The target is Mini-ribonuclease 3 from Cyanophyceae, a member of the RNase III family; the sequence shown may be a single domain of the protein.

Target sequence: MTPQTHQTNYFDSEVEFFSVVGGLHNLPPLEQISPAGLAYIGDAVYELYVRLYYLLPQKNISDYHQLVVSEVRAENQAQQLEALLPNLTESELQIVKRGRNAATKRPRRLSAKIYQQATSLETLIGYLFLRDRDRLQSLLLSLQERQSSDNS

The site centres on a helical surface of the target, where Y40, A44, L48, L52 and L55 lie among the charged D43, E47 and R51. It also takes in a basic loop, K105 to R108, and part of the N-terminal segment. The binder is a 79-residue minibinder that meets this surface mainly with two helices.

Starting binder: MKVDEDDLYFKEKDYLKEILAFLIFNEMYIEQLKKGDYSKDELKELKKLYKIMAKYFKEEIRYYKKLLKEMRKELKKQQ

Predicted starting complex, target first:
């Protein structure tokens, strides 16, 4: 393998920038954060990931907003969780189960199943954000690859 | 426009989530700056990317603030 070091310096910095989030050092131990709390964190983290993914090339705000909204909506999240299930570890599956049981007040337009699955994906993302950022990045990249192939 | 209390509740949650995402992004940016070994050009590019992201977050947060204000006003009229 011949490295292309001059070409990768900028990209390596961007990947490290977006993949290393150490600013939450003062959070309580991960085991003390409720599944609902993890889902709230995961909702924000997933939104941030999607916004970063579509950041370049720069586009007008309306087009950017539509791309982000279509990716983060609960129906898409439910579909993405379902596609991830075969690749999750046993501990990750337990987190998904806890997130499913933490889903509470549900929007009227969503079925209970879709809402529970979306909440479970968010719980998993929040958990990995706090526990294993490399694993989180790997899972999020696999979702992006699947999304591209499913949008045919 | 007819406004529902549940719809308002979920839009308020979306607003708070946008604020949390922006806070996490700002903390990520500060942590990245603390790593420290950027050339002048790399720092300029990092700041440019921050400005683009922050602009998008600020527009979304401004949108939610306006939407929530209108929804609360309309809900009071319906009572």

All structures and binding effects described here are computational predictions and remain to be tested by experiment. Each variant is made from, and compared with, the best design so far, called the reference.

## Y9→E

Y9→E, in the binder's first helix, is predicted to destabilize the complex greatly. The tyrosine rests against target K105, whereas the glutamate variant cannot be placed reliably on the target. An acid might seem a natural partner for lysine, but the result suggests that a ring lying along the lysine's hydrocarbon stem matters more here.

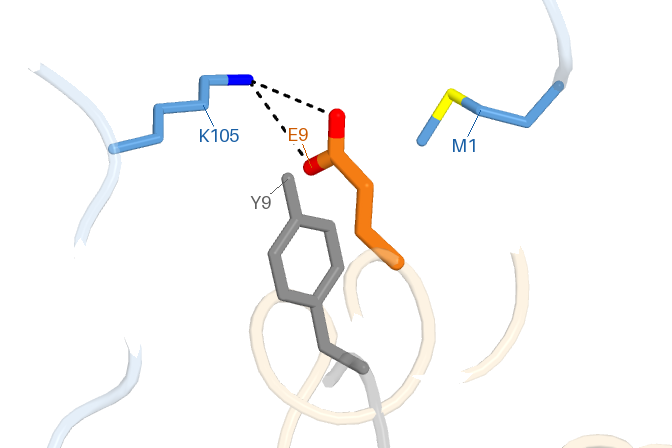
Y9→E near target M1 and K105, with the old side chain in gray, the new one in orange and target residues in blue, as in all close-ups. These views use one predicted model apiece and draw its polar contacts as dashes; a bond that most other predictions lack is treated as absent in the text.

## M53→R

With M53→R in the second helix, the modelled interaction gets much weaker. The methionine lies against target R51, L52 and L55, and no dependable binding arrangement emerges with arginine. A positive charge is probably hard to accommodate among leucines and beside another arginine.

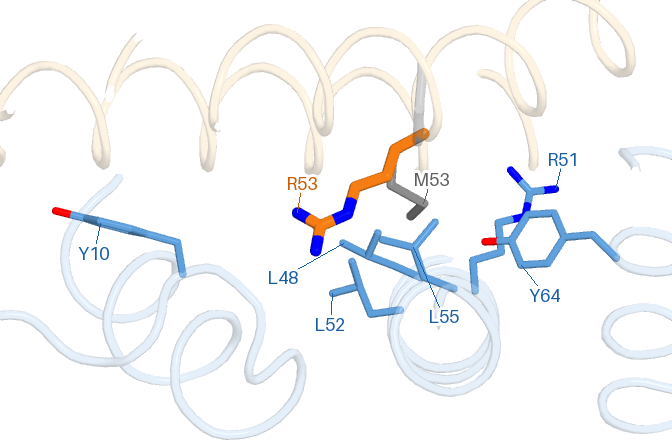
M53→R with target Y10, L48, R51, L52, L55 and Y64.

## K17→Y

K17→Y brings a large predicted loss. This first-helix lysine runs across target D43, A44 and E47 and forms a salt bridge with E47. Tyrosine is bulkier and has no positive charge to offer this acidic patch, which may be why the variant's position on the target is uncertain.

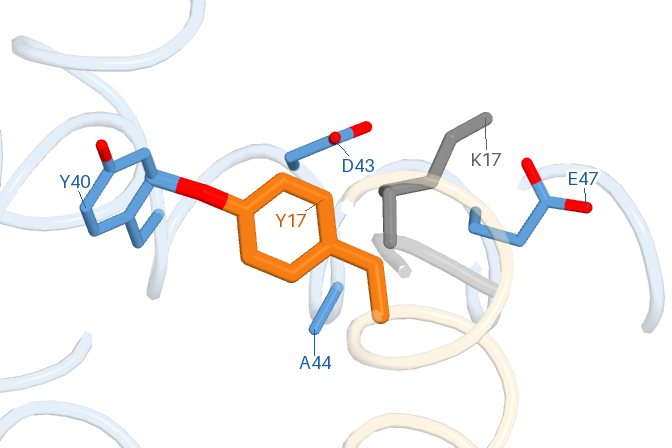
K17→Y with target Y40, D43, A44 and E47.

## E60→D

E60→D is predicted to stabilize the complex. The glutamate, in the second helix, only grazes target R51 and H65, while the aspartate forms a salt bridge with R51 and the binder shifts on the target. Removing a methylene keeps the charge and apparently places it better for pairing. This variant becomes the reference.

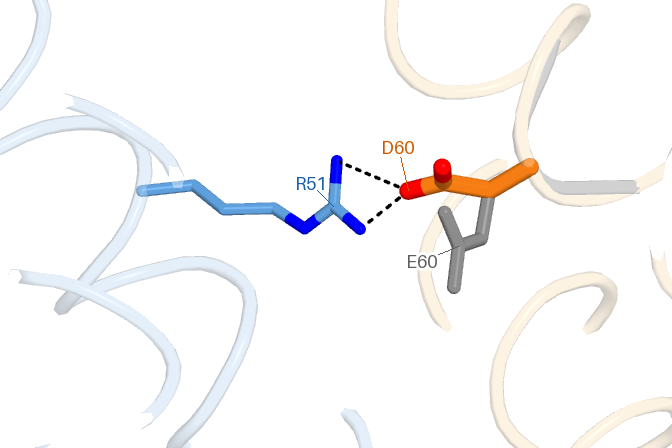
E60→D beside target R51, with the old binder superposed on the new pose.

## E12→V

The modelled interaction gets far weaker with E12→V, in the first helix. The glutamate has no persistent partner on the target, yet the valine variant has no well-defined binding mode. The contacts do not explain this. One possibility is that valine, which is β-branched and a poorer helix former, unsettles the binder itself.

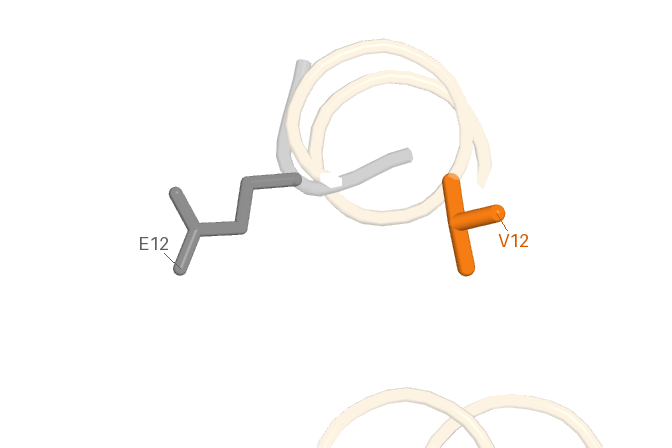
E12→V, with the variant superposed on the earlier design's pose and no target residue near enough to draw.

## F57→S

F57→S gives a predicted loss. The phenylalanine, in the second helix, sits against target L48 and R51. Serine makes no lasting contact with the target, and the binder moves. So small a side chain probably leaves the space beside these residues unfilled.

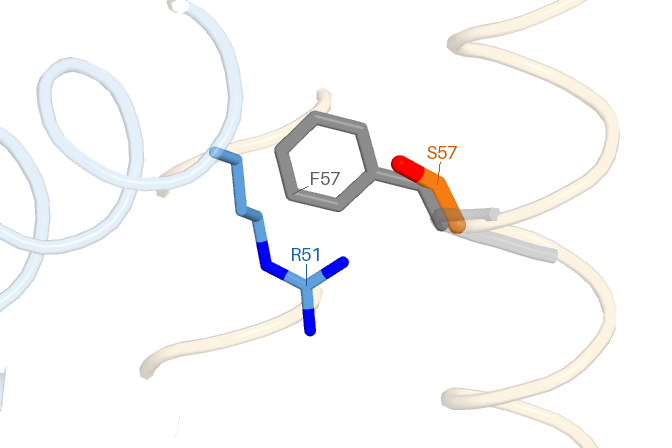
F57→S beside target R51, with the old binder superposed on the new pose.

## L49→A

L49→A leaves the modelled interaction essentially unchanged. In the reference, this second-helix leucine contacts target L55 and L56, whereas alanine only brushes L55. That hydrophobic contact therefore seems to contribute little. With no gain, the reference keeps its leucine.

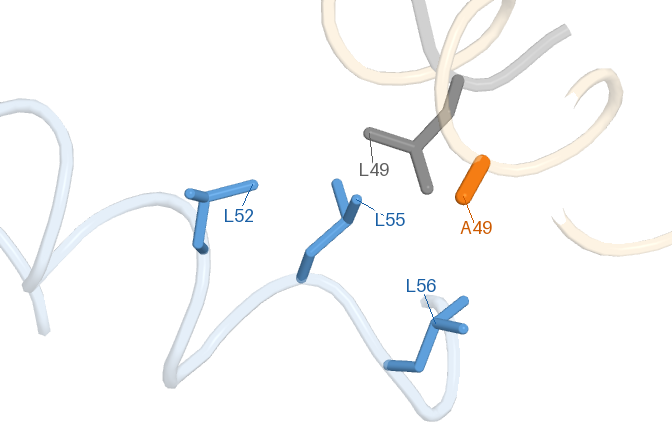
L49→A with target L52, L55 and L56.

## F57→Q

F57→Q has no clear effect on predicted stability. Glutamine retains light contact with target L48 and R51, against which the phenylalanine sits more fully. Taken with the serine variant, this suggests that the position needs some reach toward these residues but not necessarily an aromatic ring. The phenylalanine is retained.

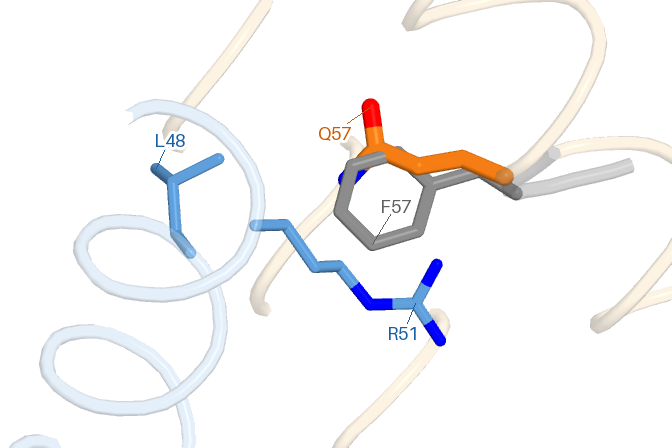
F57→Q with target L48 and R51.

## I24→V

I24→V, in the first helix, is predicted to destabilize the complex. The isoleucine touches target L24, L48 and F129; valine, a methylene smaller, keeps L48 and F129 but no longer reaches target L24. Elsewhere, binder K17 gains a salt bridge with target D43 and loses its packing against E47. The added ion pair does not appear to compensate for the looser fit.

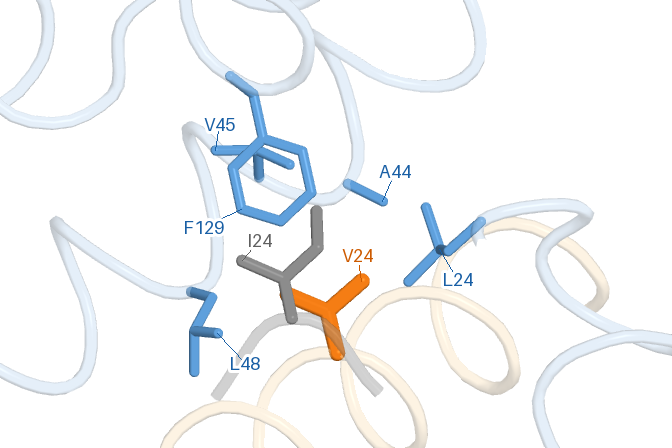
I24→V with target L24, A44, V45, L48 and F129.

## D60→S

The modelled interaction gets weaker with D60→S. The aspartate's salt bridge with target R51 gives way to a glancing contact, and binder K17 again loses its packing against target E47. Serine is short but neutral and glutamate is charged but longer, so the preference for aspartate probably reflects both charge and length.

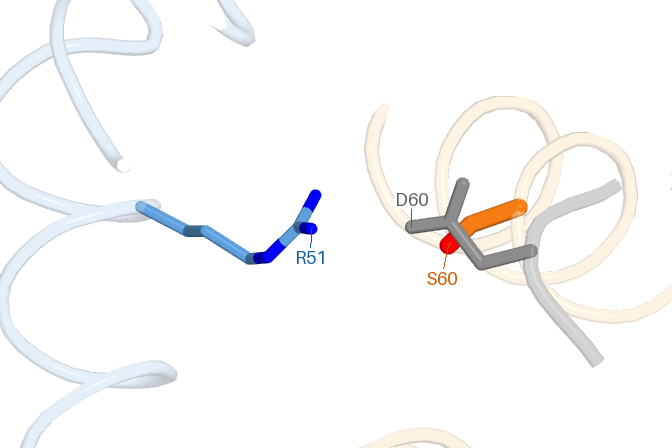
D60→S beside target R51.

## K17→H

A large predicted loss follows K17→H. Histidine still touches target D43 but gives up the lysine's contacts with A44 and E47, including the salt bridge. Binder L20 also loses contact with target I41. As with tyrosine, a largely uncharged ring seems a poor replacement for a long, flexible cation at this acidic patch.

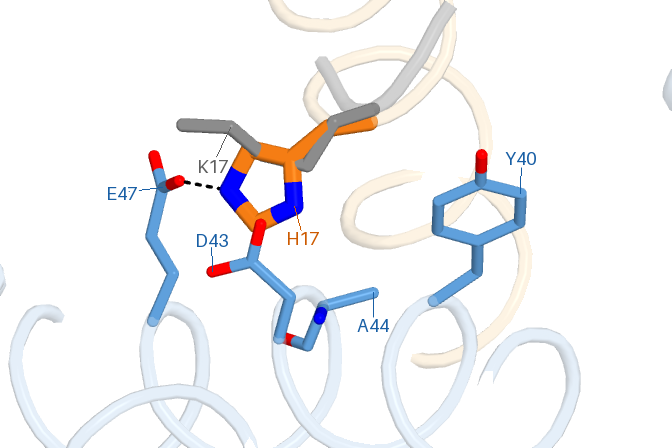
K17→H with target Y40, D43, A44 and E47.

## Y9→H

Y9→H makes the modelled interaction weaker. Histidine lies against target K105 just as tyrosine does, so a change of partner does not account for the difference. Its smaller, more polar ring may cover the lysine less well. This would fit the greater predicted loss with glutamate, which has no ring.

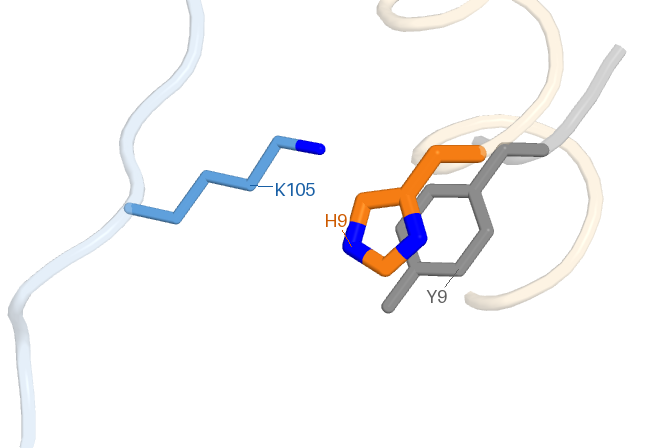
Y9→H beside target K105.

## L16→A

With L16→A, in the first helix, the predicted stability is about the same. Although the binder shifts, alanine preserves both the leucine's packing against target Y40 and the hydrogen bond from the binder backbone to that residue. A main-chain bond needs no particular side chain, which may explain the tolerance. The substitution is not carried forward.

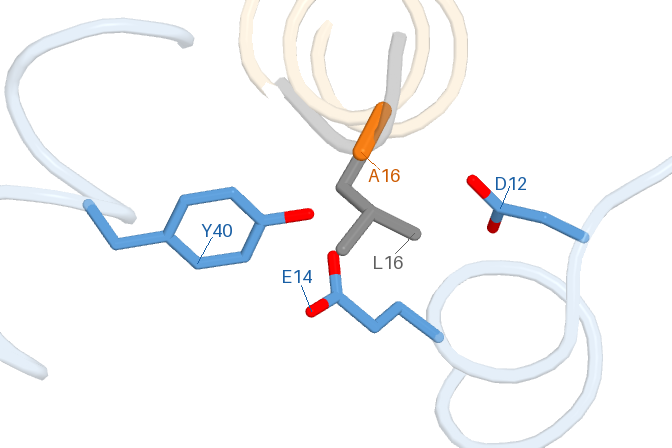
L16→A with target D12, E14 and Y40.

## F10→M

F10→M is predicted to destabilize the complex strongly. The phenylalanine, in the first helix, nestles against target K105, R106 and P107, while methionine holds no consistent contact with the target. Hydrophobicity alone is evidently insufficient. A flat, rigid ring probably suits the proline and the long basic side chains of this loop better than a flexible chain does.

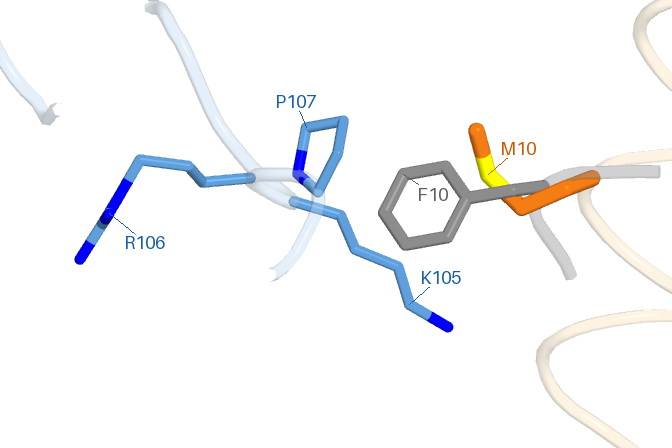
F10→M with target K105, R106 and P107.

## M53→L

For M53→L the result is a predicted loss. Leucine contacts the same target residues as methionine, R51, L52 and L55, so the contacts offer no direct explanation. The unbranched methionine may fit between them more easily. Together with the arginine variant, this points to a need for both nonpolar character and a particular shape.

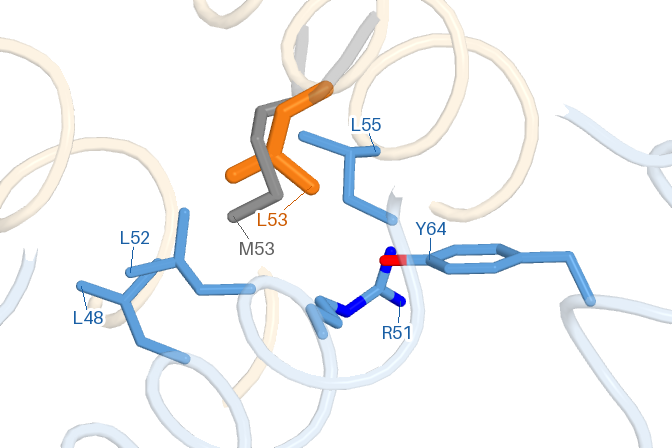
M53→L with target L48, R51, L52, L55 and Y64, with the old binder superposed on the new pose.

## D6→N

With D6→N, in the first helix, the modelled interaction gets stronger. The aspartate's salt bridges with target K105 and R108 are replaced by a hydrogen bond from asparagine to the backbone of target R106. Binder F10 gains contact with target Y115, although binder D60 now lies near the like-charged target E47.

Unlike a carboxylate, an amide can donate a hydrogen bond. Gripping the loop's main chain may be worth more than pairing with its mobile side chains. This variant becomes the reference, carrying E60→D + D6→N.

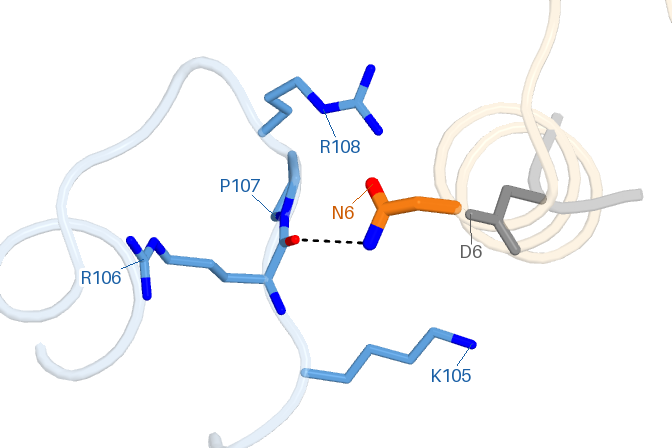
D6→N with target K105, R106, P107 and R108.

## L67→K

L67→K, in the second helix, yields a predicted gain. Neither leucine nor lysine contacts the target persistently, but the binder settles into a different position. Binder N6 now rests against target K105, and binder F25 and M28 meet target F11, while binder I24 loses contact with target F129.

The effect thus appears indirect. Lysine may suit a position away from the interface better than leucine, though the contacts do not show why the binder moves. The substitution is kept.

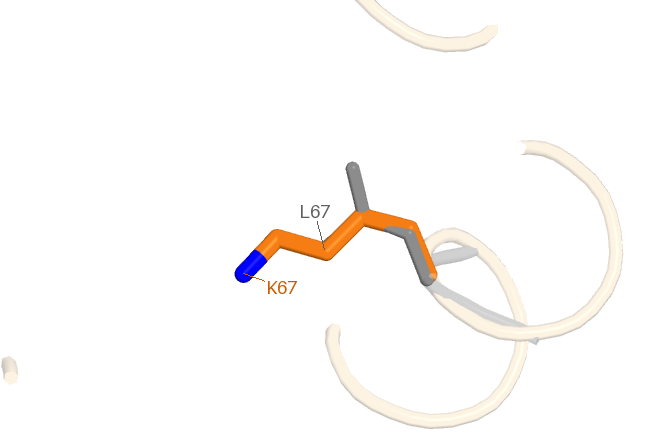
L67→K, with the old binder superposed on the new pose and no target residue near enough to draw.

## The final design

The best design overall is D6→N + E60→D + L67→K. Its modelled interaction is much stronger than that of the starting binder, and its interface is predicted with confidence.

Final binder: MKVDENDLYFKEKDYLKEILAFLIFNEMYIEQLKKGDYSKDELKELKKLYKIMAKYFKEDIRYYKKKLKEMRKELKKQQ

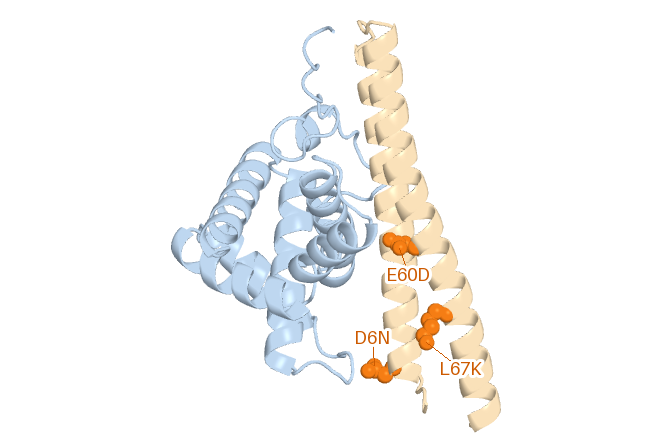
The whole final complex, with the target in pale blue, the binder in pale orange and the side chains that differ from the start as orange spheres.

## What the target favors

At the target's basic loop, the predictions favor aromatic side chains, binder Y9 against target K105 and binder F10 against target K105 to P107. They also favor asparagine at binder position 6, where it bonds to the loop's backbone. An acid is not automatically the best partner for this positive region.

On the helical surface, the predictions favor well-placed charges: lysine at binder position 17 for target E47, and aspartate at binder position 60 for target R51. The neighbouring hydrophobic patch appears sensitive to shape, preferring isoleucine at binder position 24, against target L24 and L48, and methionine at 53, against target R51, L52 and L55. In the final model, binder F25, M28, Y29 and L46 also gather around target F11, though no substitution tests their contribution.

Binder positions 16 and 49 each tolerate alanine, and 57 accepts glutamine as well as phenylalanine. Positions without steady target contacts also matter, with the predictions favoring glutamate over valine at 12 and lysine over leucine at 67. The binder changes they argue against at the interface are replacing the rings at 9 and 10, putting a ring in place of the lysine at 17, shortening 24, introducing charge or branching at 53, and reducing 57 or 60 to serine.